The target is an RNA 2',3'-cyclic phosphodiesterase from Alphaproteobacteria. Its site is a surface of strands and flanking loops, rich in arginine and lysine.

Target sequence: MMRLFVAIPLPEALTDRLAQMGGGLNNARWVDPDNMHLTLRFIGEVDGHRMRDIDTELNGITAPTFDMELAGLGTFGNGKKVNALWVGVDAPDQLAQLQLKVEKAIQRAGLPGEGRKFRPHVTLARFKGAPGDKLGTFLREYSLFRSGPFHVDCFQLISSLRTPKGPIYRVEAEYPLEPAIPEPVQDASA

The starting design, an 88-residue helical minibinder: SKASEIYDVHMKMLEDGVTDEKLAEWERLIVELFEELGEKQLEEIAKGLLKELAENYGKMTKKQVDEALFDIWDIVMEAVGAFPLFDQ

Modelled complex:
């Protein structure tokens, strides 16, 4: 049994920048920069033959490359009960279109559809308790944060091995997107 | 949502302290969630950590207890995959 999800990786320089924001919040465990990603579809625990079917369907996806950037910080929670800090995503329609193709591919592999609305984001930290008064100051400090554009040329199937100390992620497969390449000039056959 | 109920028990234990009753309630909710999700490996790891905490919290500092609670909560977060969606 393997625990899987599908994600877009982030440039190392960007995840290093995001990790440097750490230390401004109480009661937070920051995500390891090597583990920061944009999830396209959470899958969960599957057996080996289901994983092979998923890989087969994801390999069938064709979608264009695109640029996107990370922009804006927010939190998830229930009123005053805040459990996670994230950065948002400013991206062209190609991101949502890719996510839909991934979703359909996972369904073709025999899994039920994801019922939750796609809300692209990158989790930066999870709170170990109430974040306290520093959260408001932190959000104001980074209210205008933007990463600048970066190129997206692949997505990945990732496995998670859970240990008591946290997850260990492994890239099981990587799937290229199609760049917009001008058609080569054909030789005249005259 | 089940994840929201699990969060509420977690926060209450952080605020009021751990008791056998609260750990038992928390475990029940976590096990029910993992059975719904089919996350057998995560369920086994979480139950092991819950058992260790239940046996030892009386001998631990508040900081040690709070870190142990968070380690278990982090497994719950991993199981649901898209926790940023609590507000749906």
């Amino acid at each position: 049994m393997m625990r899987l999800f599908v994600a877009i990786p982030l440039p190392e320089a960007l995840t290093d920048r995001l990790a440097q924001m750490g230390g401004g919040l109480n009661n937070a465990r920051w995500v390891d920069p090597d583990n920061m990603h944009l999830t396209l579809r959470f899958i969960g625990e599957v057996d080996g033959h289901r994983m092979r079917d998923i890989d087969t369907e994801l390999n069938g996806i064709t979608a264009p490359t695109f640029d996107m950037e990370l922009a804006g910080l927010g939190t998830f929670g229930n009123g005053k009960k805040v459990n996670a800090l994230w950065v948002g995503v400013d991206a062209p329609d190609q991101l949502a279109q890719l996510q839909l193709k991934v979703e359909k591919a996972i369904q073709r592999a025999g899994l039920p559809g994801e019922g939750r609305k796609f809300r692209p984001h990158v989790t930066l930290a999870r709170f170990k308790g109430a974040p306290g008064d520093k959260l408001g100051t932190f959000l104001r400090e980074y209210s205008l944060f933007r990463s600048g554009p970066f190129h997206v040329d692949c997505f990945q199937l990732i496995s998670s091995l859970r240990t008591p100390k946290g997850p260990i992620y492994r890239v099981e497969a990587e799937y290229p997107l199609e760049p917009a390449i001008p058609e080569p000039v054909q030789d005249a056959s005259a | 949502s089940k994840a929201s109920e699990i969060y509420d028990v977690h926060m209450k234990m952080l605020e009021d302290g751990v008791t056998d009753e609260k750990l038992a309630e928390w475990e029940r909710l976590i096990v029910e969630l993992f059975e719904e999700l089919g996350e057998k490996q995560l369920e086994e790891i979480a139950k092991g950590l819950l058992k260790e905490l239940a046996e030892n919290y009386g001998k631990m500092t508040k900081k040690q207890v709070d870190e142990a609670l968070f380690d278990i909560w982090d497994i719950v977060m991993e199981a649901v995959g898209a926790f940023p969606l609590f507000d749906q």

All structures and outcomes here are computed predictions, plausible but untested by experiment. Each step mutates the best design so far and is compared with it. Residues belong to the binder unless marked as the target's.

## Step 1: D8H/F70D

Q: What does D8H/F70D do?

A: Predicted binding is far weaker, with no reliable bound arrangement. In helix 1, D8 forms a salt bridge with target K81; in helix 4, F70 lies against target R29, R126, F127 and K128. Either loss could be responsible.

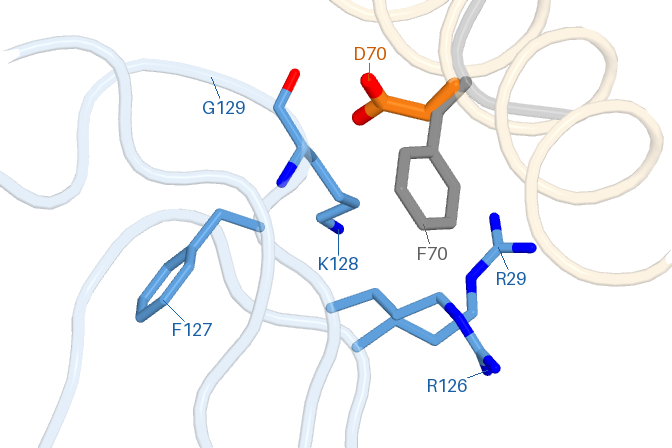
F70D overlaid on the earlier pose, with the old side chain gray, the new one orange, and target R29, R126, F127 and K128 blue. Each close-up shows one of several predicted models, with close polar atoms joined by dashes; the text goes by what most predictions agree on, which may be fewer bonds.

## Step 2: A79Y/Q88F

Q: How do two added rings, A79Y/Q88F, fare?

A: The variant is predicted to bind worse. Y79 reaches target F42 and R116, and the previously free C-terminus settles against target G77, N78, K81 and N83. Contacts shift at Q41 and D74 too, but none clearly explains the decline.

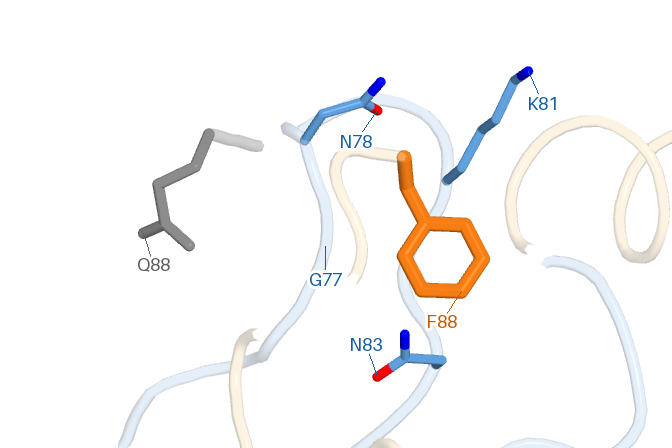
Q88F beside target G77, N78, K81 and N83.

## Step 3: I45V/G81E

Q: What follows from I45V/G81E?

A: The pair is predicted to stabilize the complex and is carried forward. In helix 3, V45 keeps the contact with target R162 and adds target P164. In helix 4, E81 gains a salt bridge to target R126 that glycine cannot make. Charge pairing plausibly helps, though neither mutation is tested alone.

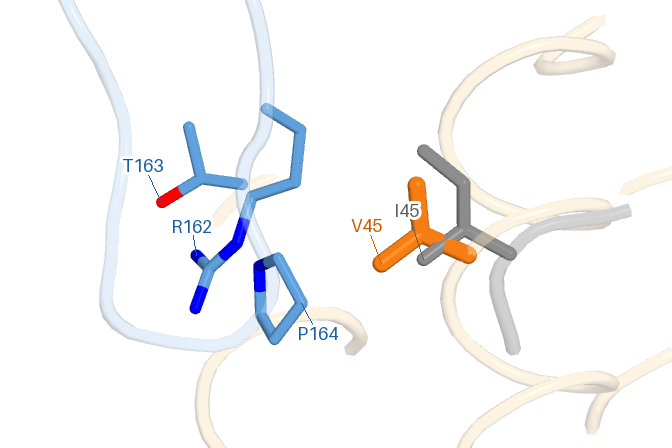
I45V beside target R162, T163 and P164.

## Step 4: Q41Y/L49K

Q: How does helix 3 respond to Q41Y/L49K?

A: This is expected to be a much weaker binder. Y41 keeps glutamine's hydrogen bonds but rests on target R162 instead of L161, while V45 loses that arginine. K49 only grazes target P164, which leucine covers. Disrupted nonpolar packing is a likely cause.

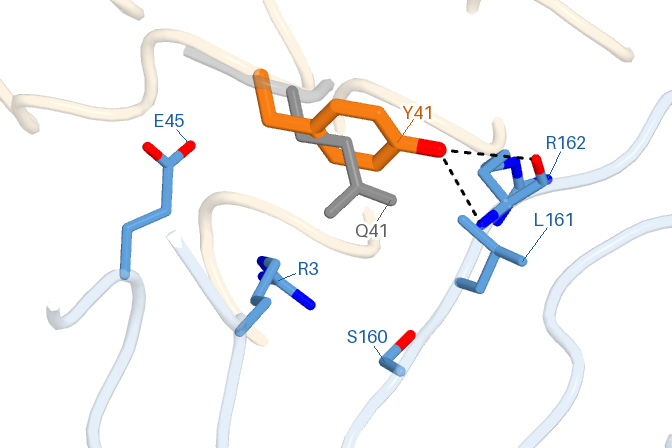
Q41Y among target E45, L161 and R162.

## Step 5: D87N

Q: What happens when D87N removes a charge from the tail?

A: The predicted effect is neutral, and D87 stays. Aspartate merely brushes target N78 and R119, and asparagine finds no lasting partner, so this charge seems dispensable.

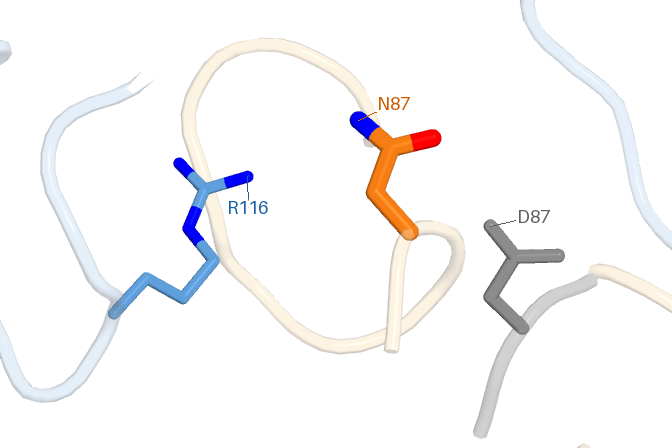
D87N near target R116.

## Step 6: D74L/E81Y

Q: And when D74L/E81Y removes two from helix 4?

A: The pair is predicted to destabilize the complex greatly, leaving no dependable pose. D74 pairs with target R126 and R162, and E81 with target R126. Neutral replacements cannot form these salt bridges, which probably accounts for the loss.

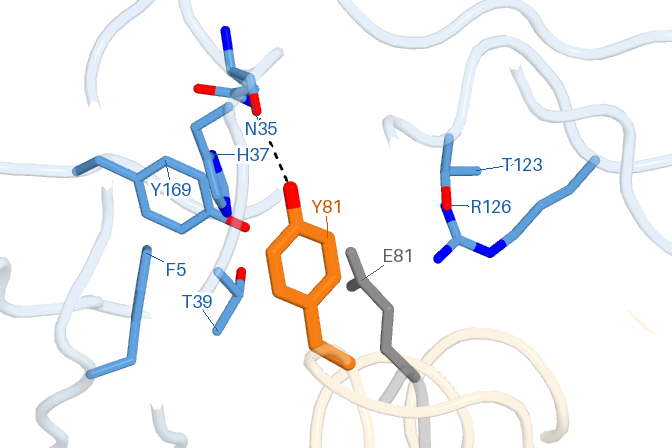
E81Y with target H37, T123 and R126.

## Step 7: F83H

Q: What does F83H do at the end of helix 4?

A: Predicted binding is stronger, making this the best design so far. Phenylalanine leans on target R116, whereas histidine meets target F42 and makes a backbone hydrogen bond with target R116. The smaller, polar ring may seat the helix end better.

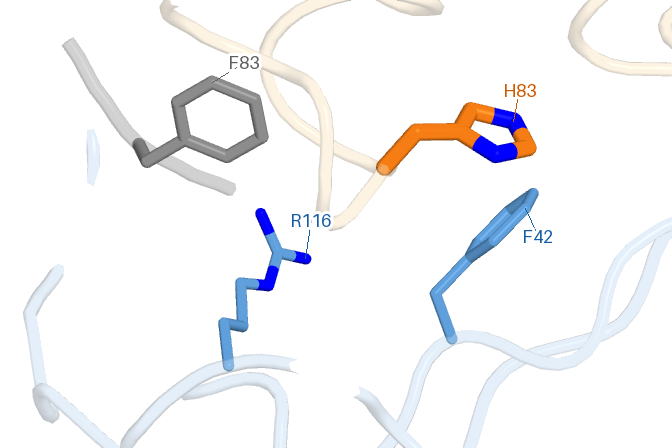
F83H beside target F42 and R116.

## Step 8: D8W/H83Q

Q: How does D8W/H83Q compare?

A: Its predicted effect is negative. W8 trades the salt bridge to target K81 for simple packing, and Q83 largely lets go of target F42 and R116. Position 83 may need a ring, but either mutation could be at fault.

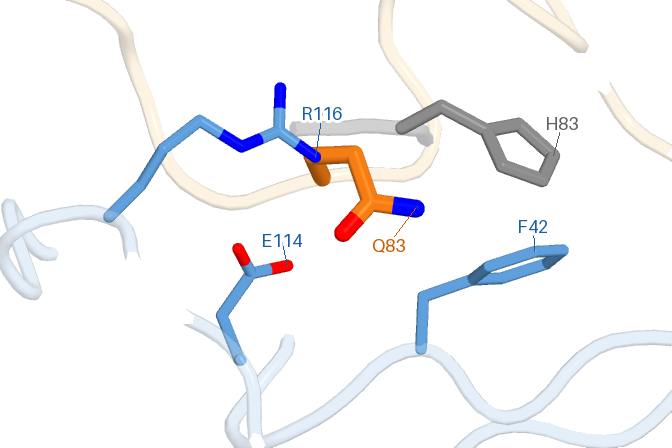
H83Q near target F42, E114 and R116.

## Step 9: F86L

Q: What comes of F86L in the tail?

A: Predicted binding is about the same, so F86 remains. Here the ring only skims target F76, and leucine makes no steady contact, suggesting little is at stake.

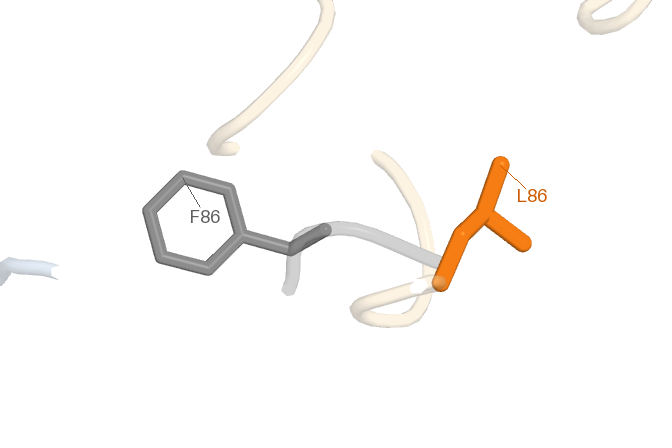
F86L, with no target residue close enough to draw.

## Step 10: K40P/A79S

Q: What is the effect of K40P/A79S?

A: The design is predicted to bind worse. In helix 3, P40 touches target E45 but loses lysine's backbone hydrogen bond to it, perhaps because proline lacks an amide hydrogen. S79, like alanine, hardly reaches target R3, though it may contribute.

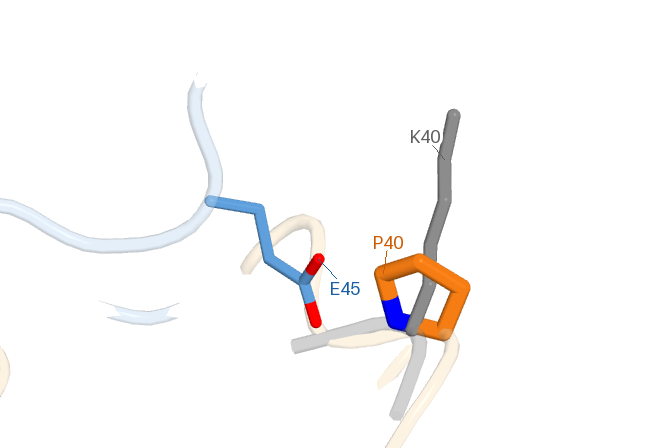
K40P beside target E45.

## Step 11: M11R/G38H

Q: Where does M11R/G38H lead?

A: The predicted effect is neutral, and neither mutation is kept. R11 lies on target G129 and A130 as methionine does, presumably using its long nonpolar stem. Loop position 38 stays at the fringe of target E45.

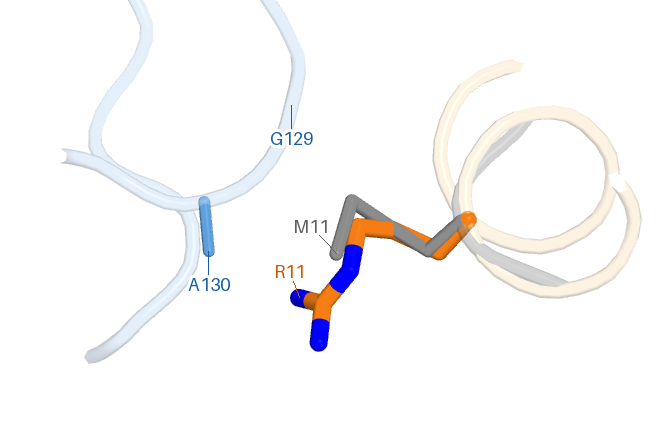
M11R against target G129 and A130.

## Step 12: E78R

Q: What does the charge reversal E78R do?

A: It is predicted to destabilize the complex. From helix 4, E78 forms salt bridges with target R3 and R162 and a hydrogen bond with target S160. Arginine gives these up and sits near target R126 and R162, where repulsion likely adds to the cost.

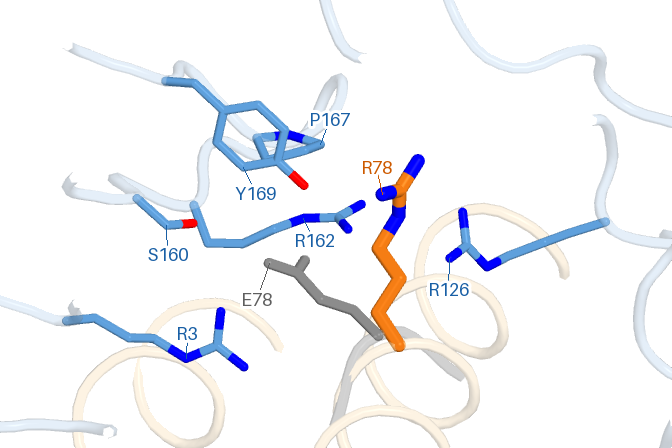
E78R among target R3, R126, S160 and R162.

## Step 13: L42K/M77L

Q: How does L42K/M77L turn out?

A: Predicted binding is much weaker, and the binder's placement becomes uncertain. L42 in helix 3 rests on target R3 and R162, and M77 in helix 4 on target N83 and R126. Lysine may be repelled, or branched leucine may fit poorly.

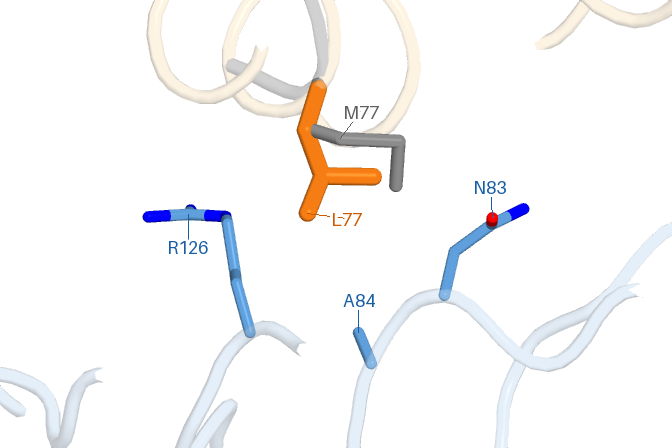
M77L overlaid on the earlier pose, by target N83, A84 and R126.

## Step 14: F70L/D87M

Q: What about F70L/D87M?

A: This is expected to be a weaker binder. Of the patch under F70, leucine retains only target K128, and D74 switches from target R126 to target R29. M87 scarcely meets the target, so the missing ring is the likelier cause.

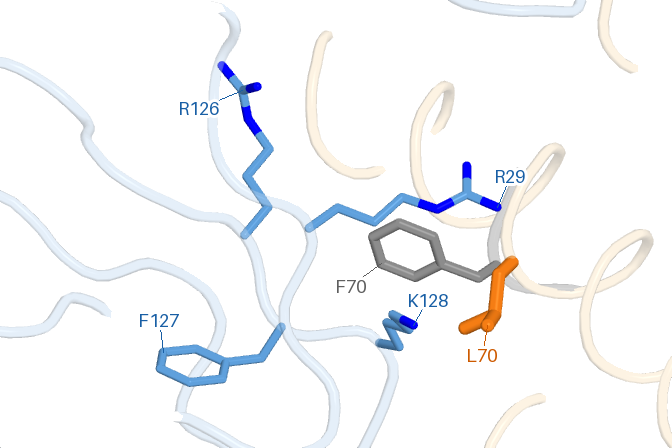
F70L with target R29, R126, F127 and K128.

## Step 15: E39S/F70M

Q: How does E39S/F70M fare?

A: The predicted effect is strongly negative, and no convincing complex emerges. Serine cannot keep the salt bridge from loop residue E39 to target R3, and methionine lacks the flat face of F70. Their shares cannot be separated.

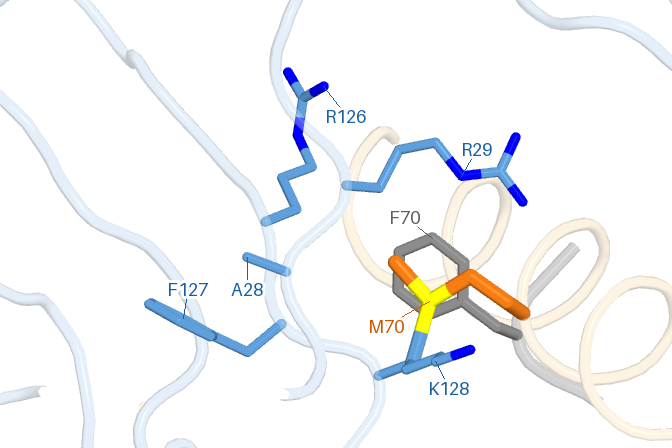
F70M with target R29, R126, F127 and K128.

## Step 16: Y7Q/P84G

Q: What does Y7Q/P84G change?

A: The variant is predicted to bind better and becomes the best design so far. Y7 touches target K81 and N83; Q7 keeps the lysine contact and hydrogen-bonds to its backbone. G84 mostly gives up proline's contacts with target G115 and R116. Meanwhile, S4 gains a backbone hydrogen bond with target K81, and E81 a hydrogen bond with target T123, suggesting that the pair lets the binder resettle.

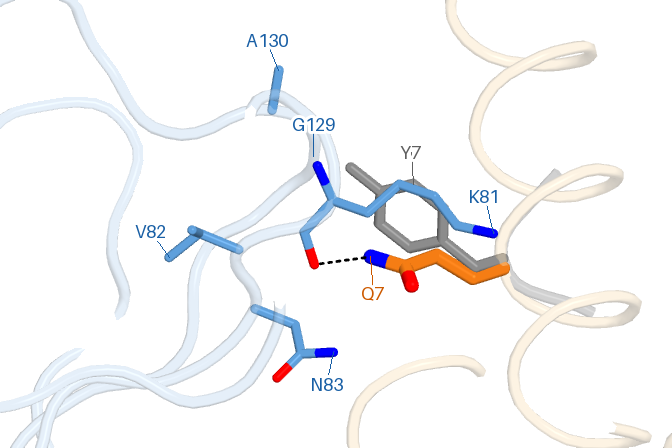
Y7Q near target K81, V82 and N83.

## Step 17: D71M/E81R

Q: What results from D71M/E81R in helix 4?

A: Predicted binding is far weaker. M71 exchanges a salt bridge to target R29 for contact with target P164. R81 still reaches target F76 and H121 but loses target T123 and R126, and F70 and M77 also leave that arginine. Lost charge pairing is the probable reason.

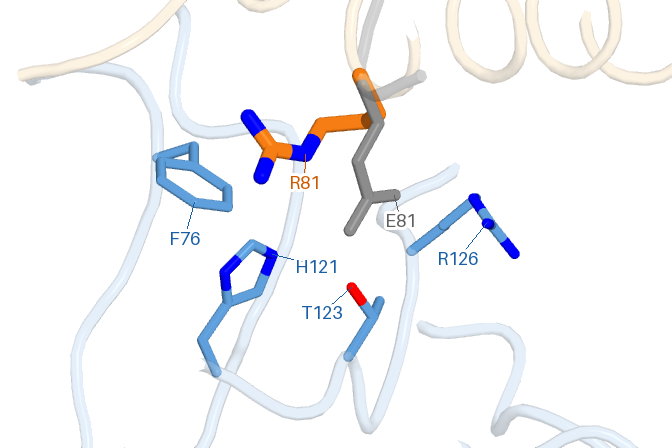
E81R among target F76, H121, T123 and R126.

## What the target wants

The best design comes from step 16 and carries Y7Q/I45V/G81E/F83H/P84G. It is predicted to bind far better than the start, with a confidently modelled interface.

Its sequence: SKASEIQDVHMKMLEDGVTDEKLAEWERLIVELFEELGEKQLEEVAKGLLKELAENYGKMTKKQVDEALFDIWDIVMEAVEAHGLFDQ

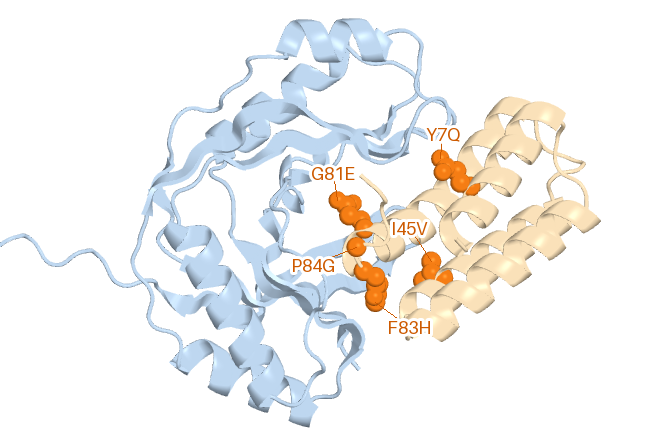
The final complex, with the target pale blue, the binder pale orange, and side chains that differ from the start as orange spheres.

The predictions favor an acidic helix 4 facing the target's basic residues. E67 and D71 pair with target R29, D74 and E81 with target R126, and E78 with target R3 and R162. The evidence is cleanest for E78, the only one mutated alone. D8 and E39 extend this pairing to target K81 and R3.

Among these charges, the predictions favor an aromatic ring at 70 and nonpolar side chains at 42, 45, 49 and 77. At the edges they favor histidine at 83 and hydrogen-bonding glutamines at 7 and 41. Apart from histidine, these preferences are inferred from paired mutations. Positions 11, 38, 86 and 87 appear more tolerant.

They argue against neutralizing or reversing the helix 4 interface acids, replacing the ring at 70, putting lysine at 42 or 49, and placing proline at 40. Added bulk that simply touches more of the target does not assure stronger predicted binding.